# Point mutations in a nanobody designed against a cyanobacterial glyoxalase-family protein

The target is a glyoxalase/bleomycin resistance protein/dioxygenase from Cyanophyceae.

Target sequence: MHHVSIRTADIFRSIAFYGLLGFEVEERFTTGMTLACWLAGALGRIELIQIPEPKPAPDAWLDEHYTGYYHTSFLVDDVAATVERLAAAGVPVLLEPRPQQIGERTYMVAFIVDPDGLPIELLAAA

Starting nanobody, numbered sequentially along the chain: QVQLQESGGGLVQAGGSLRLSCAASGQINSNYVMGWFRQAPGKEREFVALISLRDGIAYYADSVQGRFTISRDNAETTVYLQMNSLKPEDTAVYYCAARKIPESPDEKLEYYWGQGTQVTVSS

Predicted complex (target, then binder):
């Protein structure tokens, strides 16, 4: 997999947000008024595309009946510490850190939201 | 309210260079994006370059990539456009622009505009 592509209402806001998760701008692209970039992280890339007349995405967190892409998940060293840091920077938290049984293993899990309302899972081995 | 004042336009030979400046005043801070658009006679205003005052991330139109450089001086709330290797096609009125970075995806924010400065590139 090369990247996940995300359309955003404001690319400068989104670049700053994903920087809090350790992503850095690798390359920038422009076509007319469409601004885009690749953000490089430890395990992959995020593509951001700013579109001229954005509309809100469907709220996948509130309405579980929508199919399609749901959330991304990022492995972090410490979920509680990461959530505390992100909340201090003003990032909304959808699910506070807690242990979650996933298959035969227990993980620490939390959910935050990106600048455009997209759910992001933070995950660590318990 | 934000007020923008451009300077540095003029007449230059093809292949030459110019440096545009835009000083901003009023209610402007590091949560703003500033930059340049241009409009040639009979054409639509087009994007040239933008820079975030918060982190310095910059974008350029394809037509100017590699030739123009936008930079900022946050202490003076001023942005500069260094224009190198100028071509006759770069002839236009250049407008400084600024807008706030929205705090939510629903927030619609308009650009503030300067009065414009003429750049003319002769062959």
């Amino acid at each position: 997999m090369h990247h996940v592509s995300i359309r955003t209402a404001d690319i400068f806001r989104s670049i700053a947000f994903y920087g809090l998760l350790g992503f850095e701008v690798e390359e920038r692209f422009t076509t007319g008024m469409t601004l885009a970039c690749w953000l490089a992280g430890a395990l992959g890339r995020i593509e951001l595309i700013q579109i001229p007349e954005p509309k809100p995405a469907p709220d996948a967190w509130l309405d579980e009946h929508y199919t399609g892409y749901y959330h991304t998940s990022f492995l972090v060293d410490d979920v509680a510490a990461t959530v505390e840091r992100l909340a201090a920077a003003g990032v909304p938290v959808l699910l506070e850190p807690r242990p979650q049984q996933i298959g035969e293993r227990t993980y620490m899990v939390a959910f935050i939201v990106d600048p455009d309302g997209l759910p992001i899972e933070l995950l660590a081995a318990a | 309210q934000v007020q923008l004042q451009e300077s540095g336009g003029g007449l230059v030979q093809a292949g030459g260079s110019l440096r545009l400046s835009c000083a901003a005043s009023g209610q402007i801070n590091s949560n703003y994006v500033m930059g340049w658009f241009r409009q040639a006679p009979g054409k639509e205003r087009e994007f040239v370059a933008l820079i975030s005052l918060r982190d310095g991330i910059a974008y350029y139109a394809d037509s100017v990539q590699g030739r123009f450089t936008i930079s900022r001086d946050n202490a003076e709330t001023t942005v500069y456009l260094q224009m190198n290797s100028l071509k006759p096609e770069d002839t236009a009125v250049y407008y400084c622009a600024a807008r706030k970075i929205p705090e939510s995806p629903d927030e619609k924010l308009e650009y503030y505009w300067g009065q414009g400065t003429q750049v003319t590139v002769s062959s």

All structures and binding effects described here are computed predictions, not experimental measurements.

## 1. Isoleucine in place of Leu109

Leu109, in the binder's CDR3, has no persistent contact with the target. With isoleucine in its place, the prediction is essentially unchanged, and the starting design remains the parent, the best design so far. Ile109 also stays clear of the target, which probably explains the indifference.

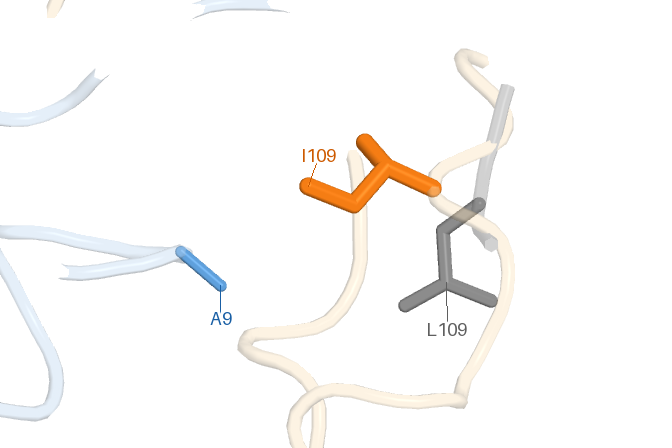
Isoleucine (orange) in place of Leu109 (gray), with target Ala9 in blue. Dashes in these pictures mark polar contacts in a single prediction; the text goes by what most predictions agree on, which may be fewer bonds.

## 2. Lysine in place of Ser52

This variant puts lysine in place of CDR2 Ser52, which rests against Phe12 on a target helix. The calculation strongly disfavors it. No reliable binding geometry emerges, so the cause can only be inferred: a long, charged side chain probably fits poorly where a small one meets the aromatic ring.

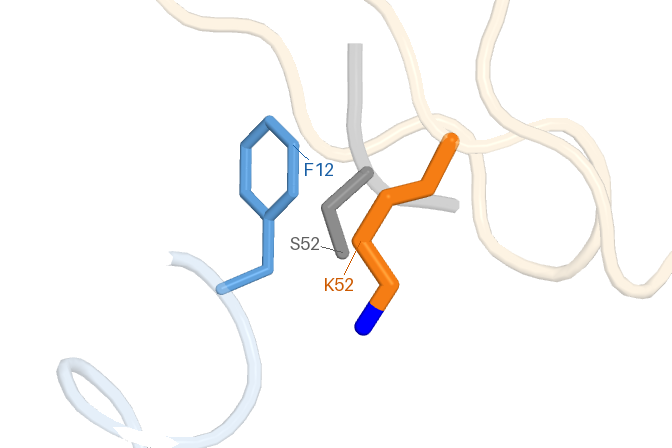
Lysine in place of Ser52, shown with target Phe12.

## 3. Aspartate in place of Leu50

Leu50 of CDR2 only grazes target Phe12. Aspartate in its place brings a large predicted loss, and the variant cannot be placed on the target with confidence. A carboxylate is costly to remove from water and may be unsuited to these nonpolar surroundings, even where the original contact is light.

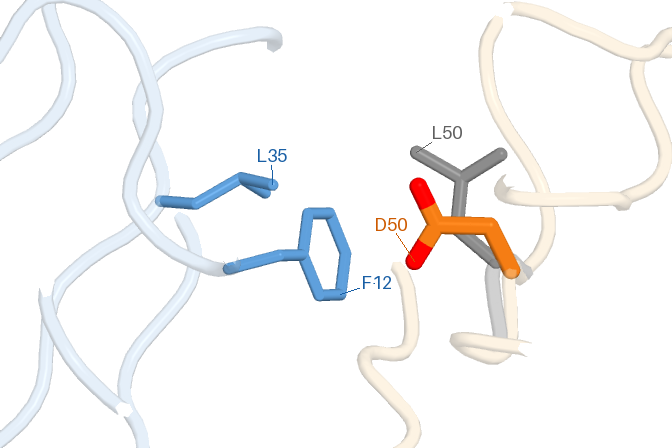
Aspartate in place of Leu50, superimposed on the parent's pose, with target Phe12 and Leu35.

## 4. Tryptophan in place of Ala58

Ala58 of CDR2 forms a backbone hydrogen bond to Arg28 on a target strand. Tryptophan in its place comes out ahead in the prediction, and this variant becomes the parent. Trp58 keeps the bond and also packs against Arg28. A broad indole ring suits arginine's flat, charged end and aliphatic stem, so the added contact plausibly supplies the gain.

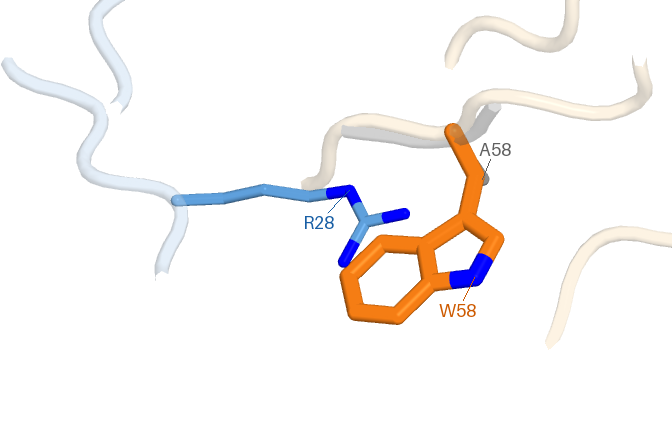
Tryptophan in place of Ala58, shown with target Arg28.

## 5. Leucine in place of Ile57

In the parent, CDR2 Ile57 lies against target Phe12 and Ile15. Leucine in its place is expected to hurt binding. Leu57 retains both contacts and reaches target Arg28, but the neighboring binder residue, Trp58, loses its backbone hydrogen bond to that arginine. Moving the side-chain branch may disturb the local fit.

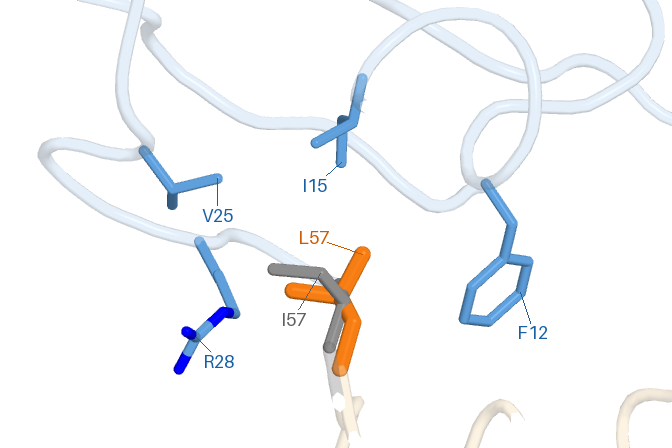
Leucine in place of Ile57, with target Phe12, Ile15, Val25 and Arg28.

## 6. Glutamine in place of Tyr59

Tyr59 of CDR2 touches target Ile11, Phe12, Arg28, Leu35 and Ala36, and hydrogen-bonds to the Ala36 backbone. The glutamine variant falls far behind in the prediction.

Gln59 preserves the hydrogen bond but packs only against Phe12 and Arg28. Binder Ile57 gains target Ala16, while binder Phe47 and Ile101 lose target Met33 and Phe12, respectively, and the backbone bond from binder Tyr60 to target Thr30 disappears. The Ala36 bond alone apparently cannot substitute for a ring spanning the helix and strands.

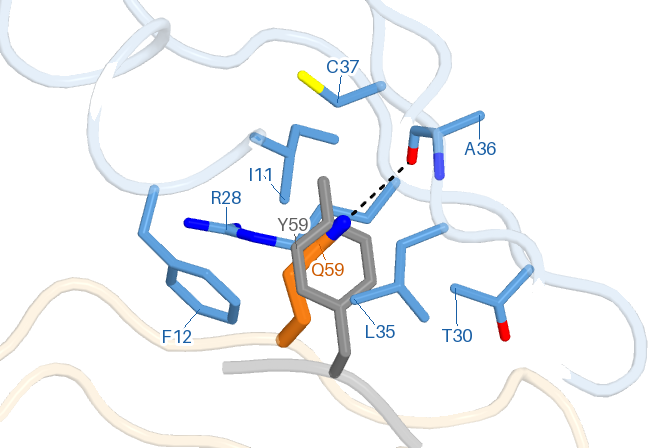
Glutamine in place of Tyr59, with target residues including Ile11, Phe12, Arg28, Leu35 and Ala36.

## 7. Proline in place of Trp58

Binder Trp58 engages target Arg28 through both packing and a backbone hydrogen bond. Proline in its place is strongly disfavored by the calculation. The bond survives, but the packing is gone, and binder Ile57 and Ile101 both lose target Phe12. Besides removing the indole, proline may constrain CDR2 in a way that shifts the binder on the helix.

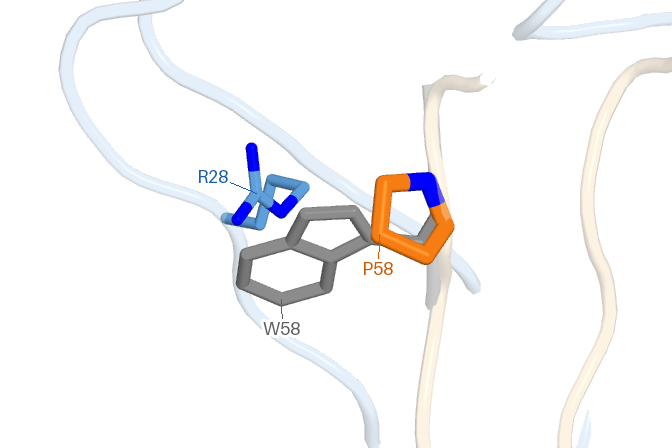
Proline in place of Trp58, shown with target Arg28.

## 8. Glutamine in place of Ser52

Here glutamine takes the place of binder Ser52, which contacts target Phe12. The result is a predicted loss. Gln52 still touches Phe12, so the contacts offer no direct explanation. Taken with the lysine variant, this suggests limited room, with charge perhaps adding a further penalty.

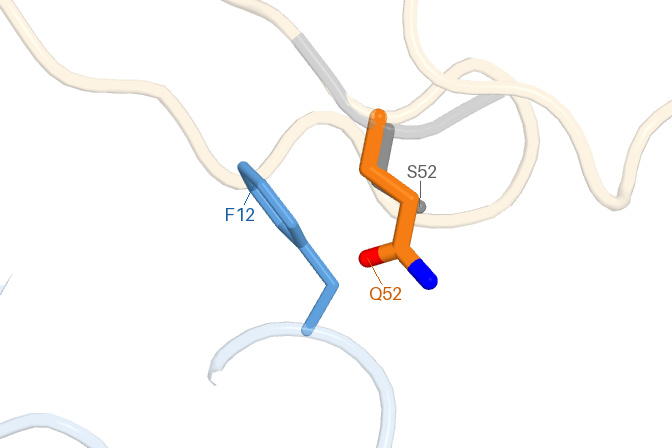
Glutamine in place of Ser52, shown with target Phe12.

## 9. Histidine in place of Tyr59

This mutation puts histidine in place of binder Tyr59, which bridges target Ile11 and Phe12 on the helix and Arg28, Leu35 and Ala36 on the strands. It comes out behind in the prediction, though less so than glutamine.

His59 keeps all of these contacts except Ile11 and hydrogen-bonds to the backbones of target Phe29 and Ala36. Binder Ile57, Asp62 and Asp106 pick up target Ala16, Phe29 and Pro56, respectively, while binder Phe47 and Ile101 lose target Met33 and Phe12. The smaller, more polar ring seems to replace tyrosine only in part.

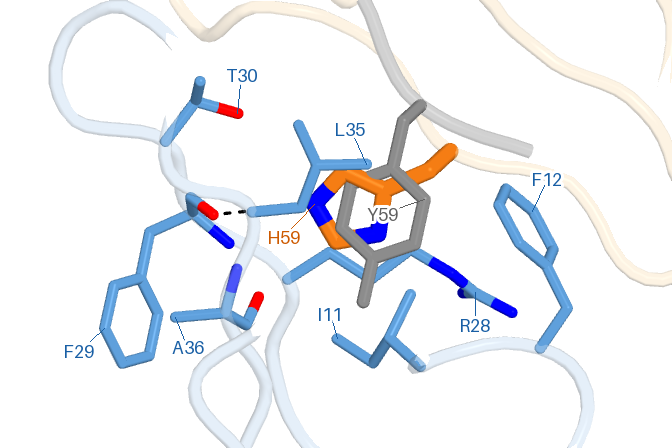
Histidine in place of Tyr59, with target residues including Ile11, Phe12, Phe29, Leu35 and Ala36.

## 10. Serine in place of Glu103

Glu103 of CDR3 hydrogen-bonds through its backbone to target Arg13. Serine in its place is about level with the parent in the prediction and is not retained. Ser103 makes the same bond, although binder Pro105 loses contact with target Asp116. A main-chain interaction plausibly has little need of the glutamate side chain.

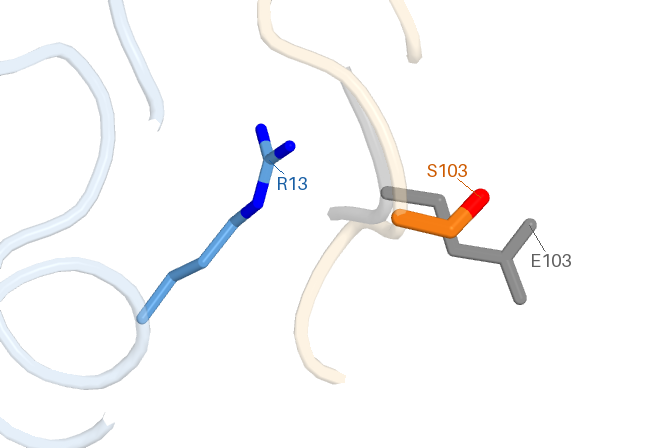
Serine in place of Glu103, shown with target Arg13.

## 11. Isoleucine in place of Tyr59

Isoleucine takes the place of binder Tyr59, which bonds to target Ala36 and nestles among Ile11, Phe12, Arg28 and Leu35. A large loss is predicted.

Ile59 reaches Ile11, Phe12 and Arg28 but neither Leu35 nor Ala36. Binder Phe47 trades its contact with target Met33 for a backbone bond with Gly32, binder Ile57 gains target Ala16, and binder Arg99 bonds to target Gln50. Binder Ser52 and Tyr60 lose their links to target Phe12 and Thr30. Hydrophobicity without the ring's reach appears insufficient.

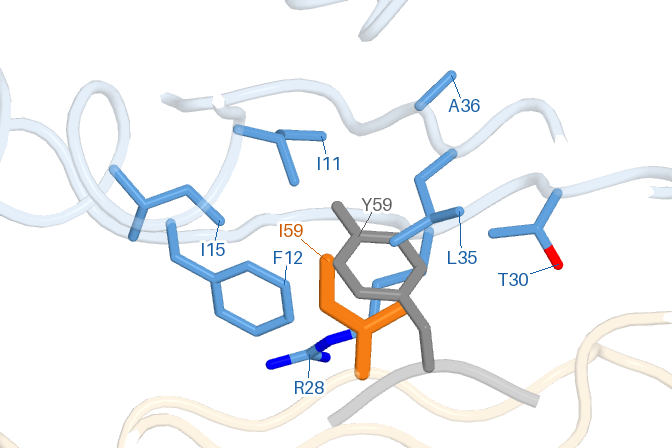
Isoleucine in place of Tyr59, with target residues including Ile11, Phe12, Arg28, Leu35 and Ala36.

## 12. Valine in place of Pro105

Pro105 of CDR3 sits against Asp116 in a target loop. Valine in its place is neutral in the calculation, and the parent is kept. Val105 maintains the contact, while binder Phe47 loses target Met33. Either compact side chain seems adequate here.

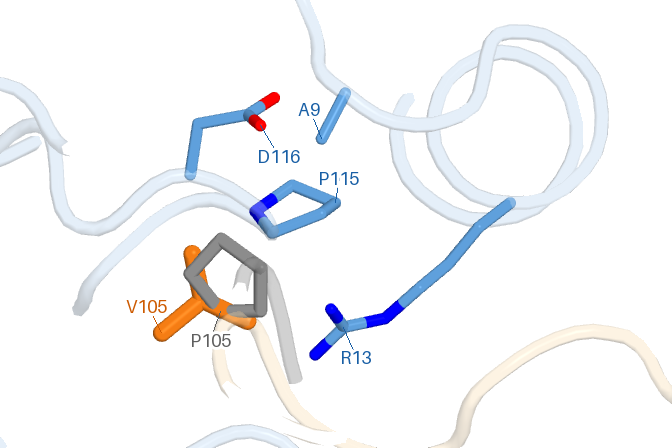
Valine in place of Pro105, with target Ala9, Arg13, Pro115 and Asp116.

## 13. Tryptophan in place of Tyr59

This variant has tryptophan in place of binder Tyr59, whose target partners are Ile11, Phe12, Arg28, Leu35 and Ala36. The calculation disfavors it.

Trp59 stops packing against Ala36 but keeps the other partners, adds target Ile15 and Cys37, and hydrogen-bonds to the Phe29 and Ala36 backbones. However, binder Ile57 loses target Phe12, and binder Pro105 loses target Asp116. The larger ring may win its contacts at the expense of the fit elsewhere.

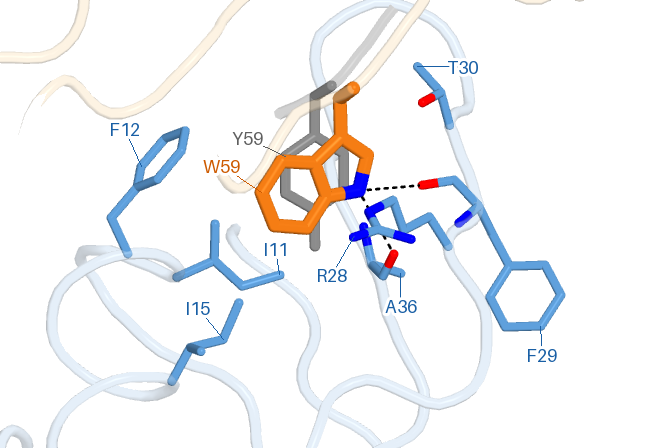
Tryptophan in place of Tyr59, with target residues including Phe12, Ile15, Arg28, Phe29 and Ala36.

## 14. Valine in place of Pro102

Pro102 of CDR3 rests against Asp10, in the loop just before the target helix. Valine in its place gives a predicted gain and joins Trp58 in the new parent. Val102 keeps the packing and adds a backbone hydrogen bond to Asp10. Proline lacks an amide hydrogen, so the benefit may come from supplying that donor more than from the valine side chain itself.

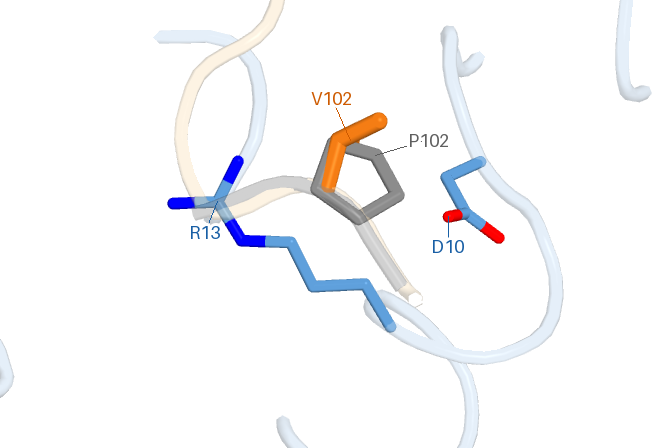
Valine in place of Pro102, with target Asp10 and Arg13.

## 15. Threonine in place of Arg99

Arg99 of CDR3 forms a salt bridge with target Asp10. Threonine in its place is expected to hurt binding severely. Thr99 makes no lasting target contact, binder Tyr60 loses its bond to target Thr30, and binder Ile101 leaves target Arg13. New contacts appear from binder Tyr59 to target Thr30 and from binder Tyr111 and Trp113 to target Met33, but they apparently cannot offset the missing charge pair.

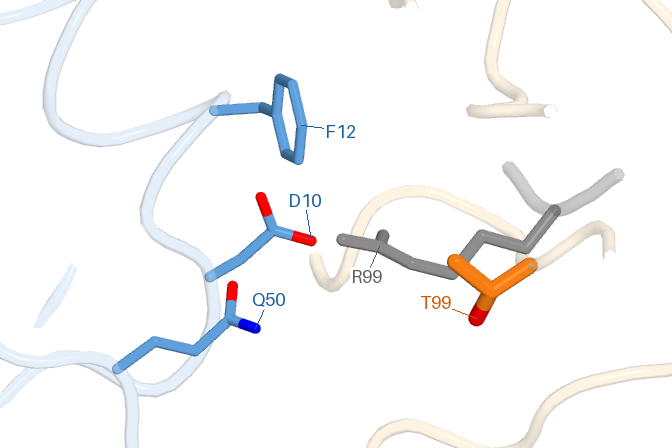
Threonine in place of Arg99, with target Asp10, Phe12 and Gln50.

## 16. Valine in place of Tyr59

Valine takes the place of binder Tyr59, which extends from target Ile11 and Phe12 to Arg28, Leu35 and Ala36. The variant comes out far behind in the prediction.

Val59 retains only Phe12 and Arg28. Binder Phe47 gains a backbone bond with target Gly32, and binder Ile57 and Asp62 reach target Ala16 and Phe29. Like glutamine and isoleucine, valine loses target Leu35, which both aromatic replacements keep. This pattern suggests that a flat ring is needed to fill the site.

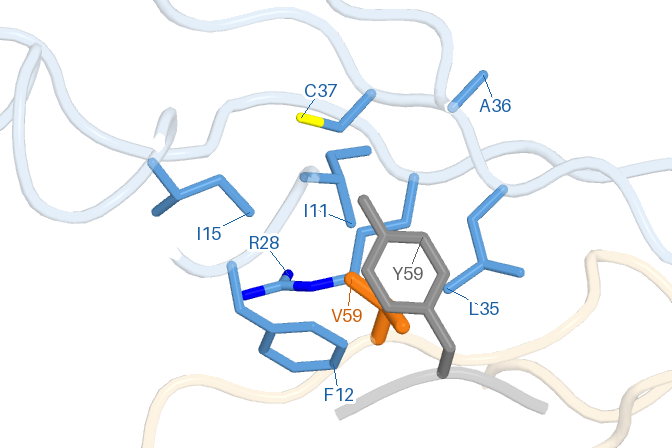
Valine in place of Tyr59, with target residues including Ile11, Phe12, Arg28, Leu35 and Ala36.

## 17. Lysine in place of Arg99

This mutation puts lysine in place of binder Arg99, the salt-bridge partner of target Asp10. It yields a predicted loss, smaller than with threonine, and the parent stands. Lys99 still forms the bridge, so the contacts leave the loss unexplained. Positive charge probably does part of the work, with arginine's guanidinium group offering better reach or bonding geometry.

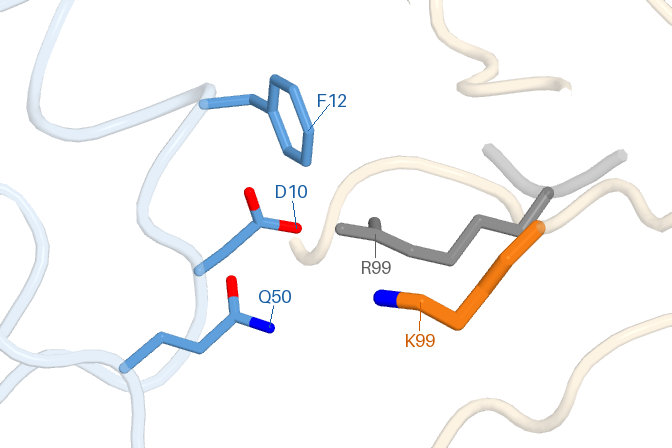
Lysine in place of Arg99, with target Asp10, Phe12 and Gln50.

## Best design and what the predictions favor

The best design carries tryptophan in place of Ala58 and valine in place of Pro102. It comes out far ahead of the starting nanobody in the prediction, and its interface is modelled with moderate confidence.

Final sequence: QVQLQESGGGLVQAGGSLRLSCAASGQINSNYVMGWFRQAPGKEREFVALISLRDGIWYYADSVQGRFTISRDNAETTVYLQMNSLKPEDTAVYYCAARKIVESPDEKLEYYWGQGTQVTVSS

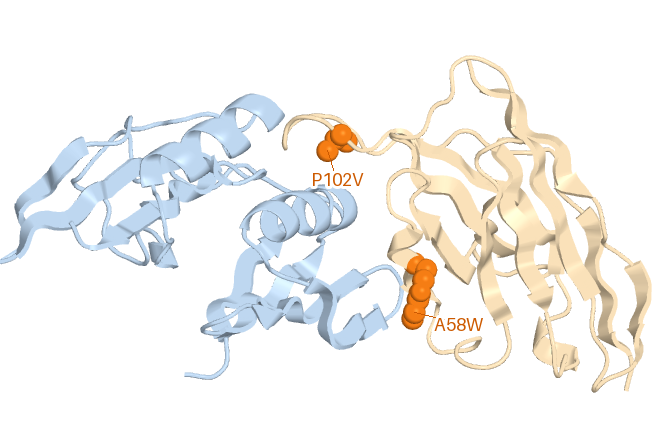
The final complex, with the target in pale blue, the binder in pale orange and the Trp58 and Val102 side chains as orange spheres.

The predictions favor a binder that surrounds target Phe12 with closely fitting, uncharged side chains, here Val33, Leu50, Ser52, Ile57, Tyr59 and Ile101. Within CDR2, they prefer a small residue at 52, isoleucine over leucine at 57, and tryptophan at 58 against target Arg28. At 59, tyrosine outperforms every replacement tried, probably because it both spans the helix and strands and bonds to the target's Ala36 backbone. Binder framework residues Phe37, Phe47 and Tyr60 extend the interface over target Thr30, Met33 and Leu35.

In CDR3, the calculation favors engaging target Asp10 with arginine at 99 and a hydrogen-bonding backbone at 102, as valine provides. Binder positions 103, 105 and 109 each tolerate the one replacement tried. The changes most strongly disfavored in the binder are aspartate at 50, lysine at 52, proline at 58, a nonaromatic residue at 59 and loss of the salt bridge at 99.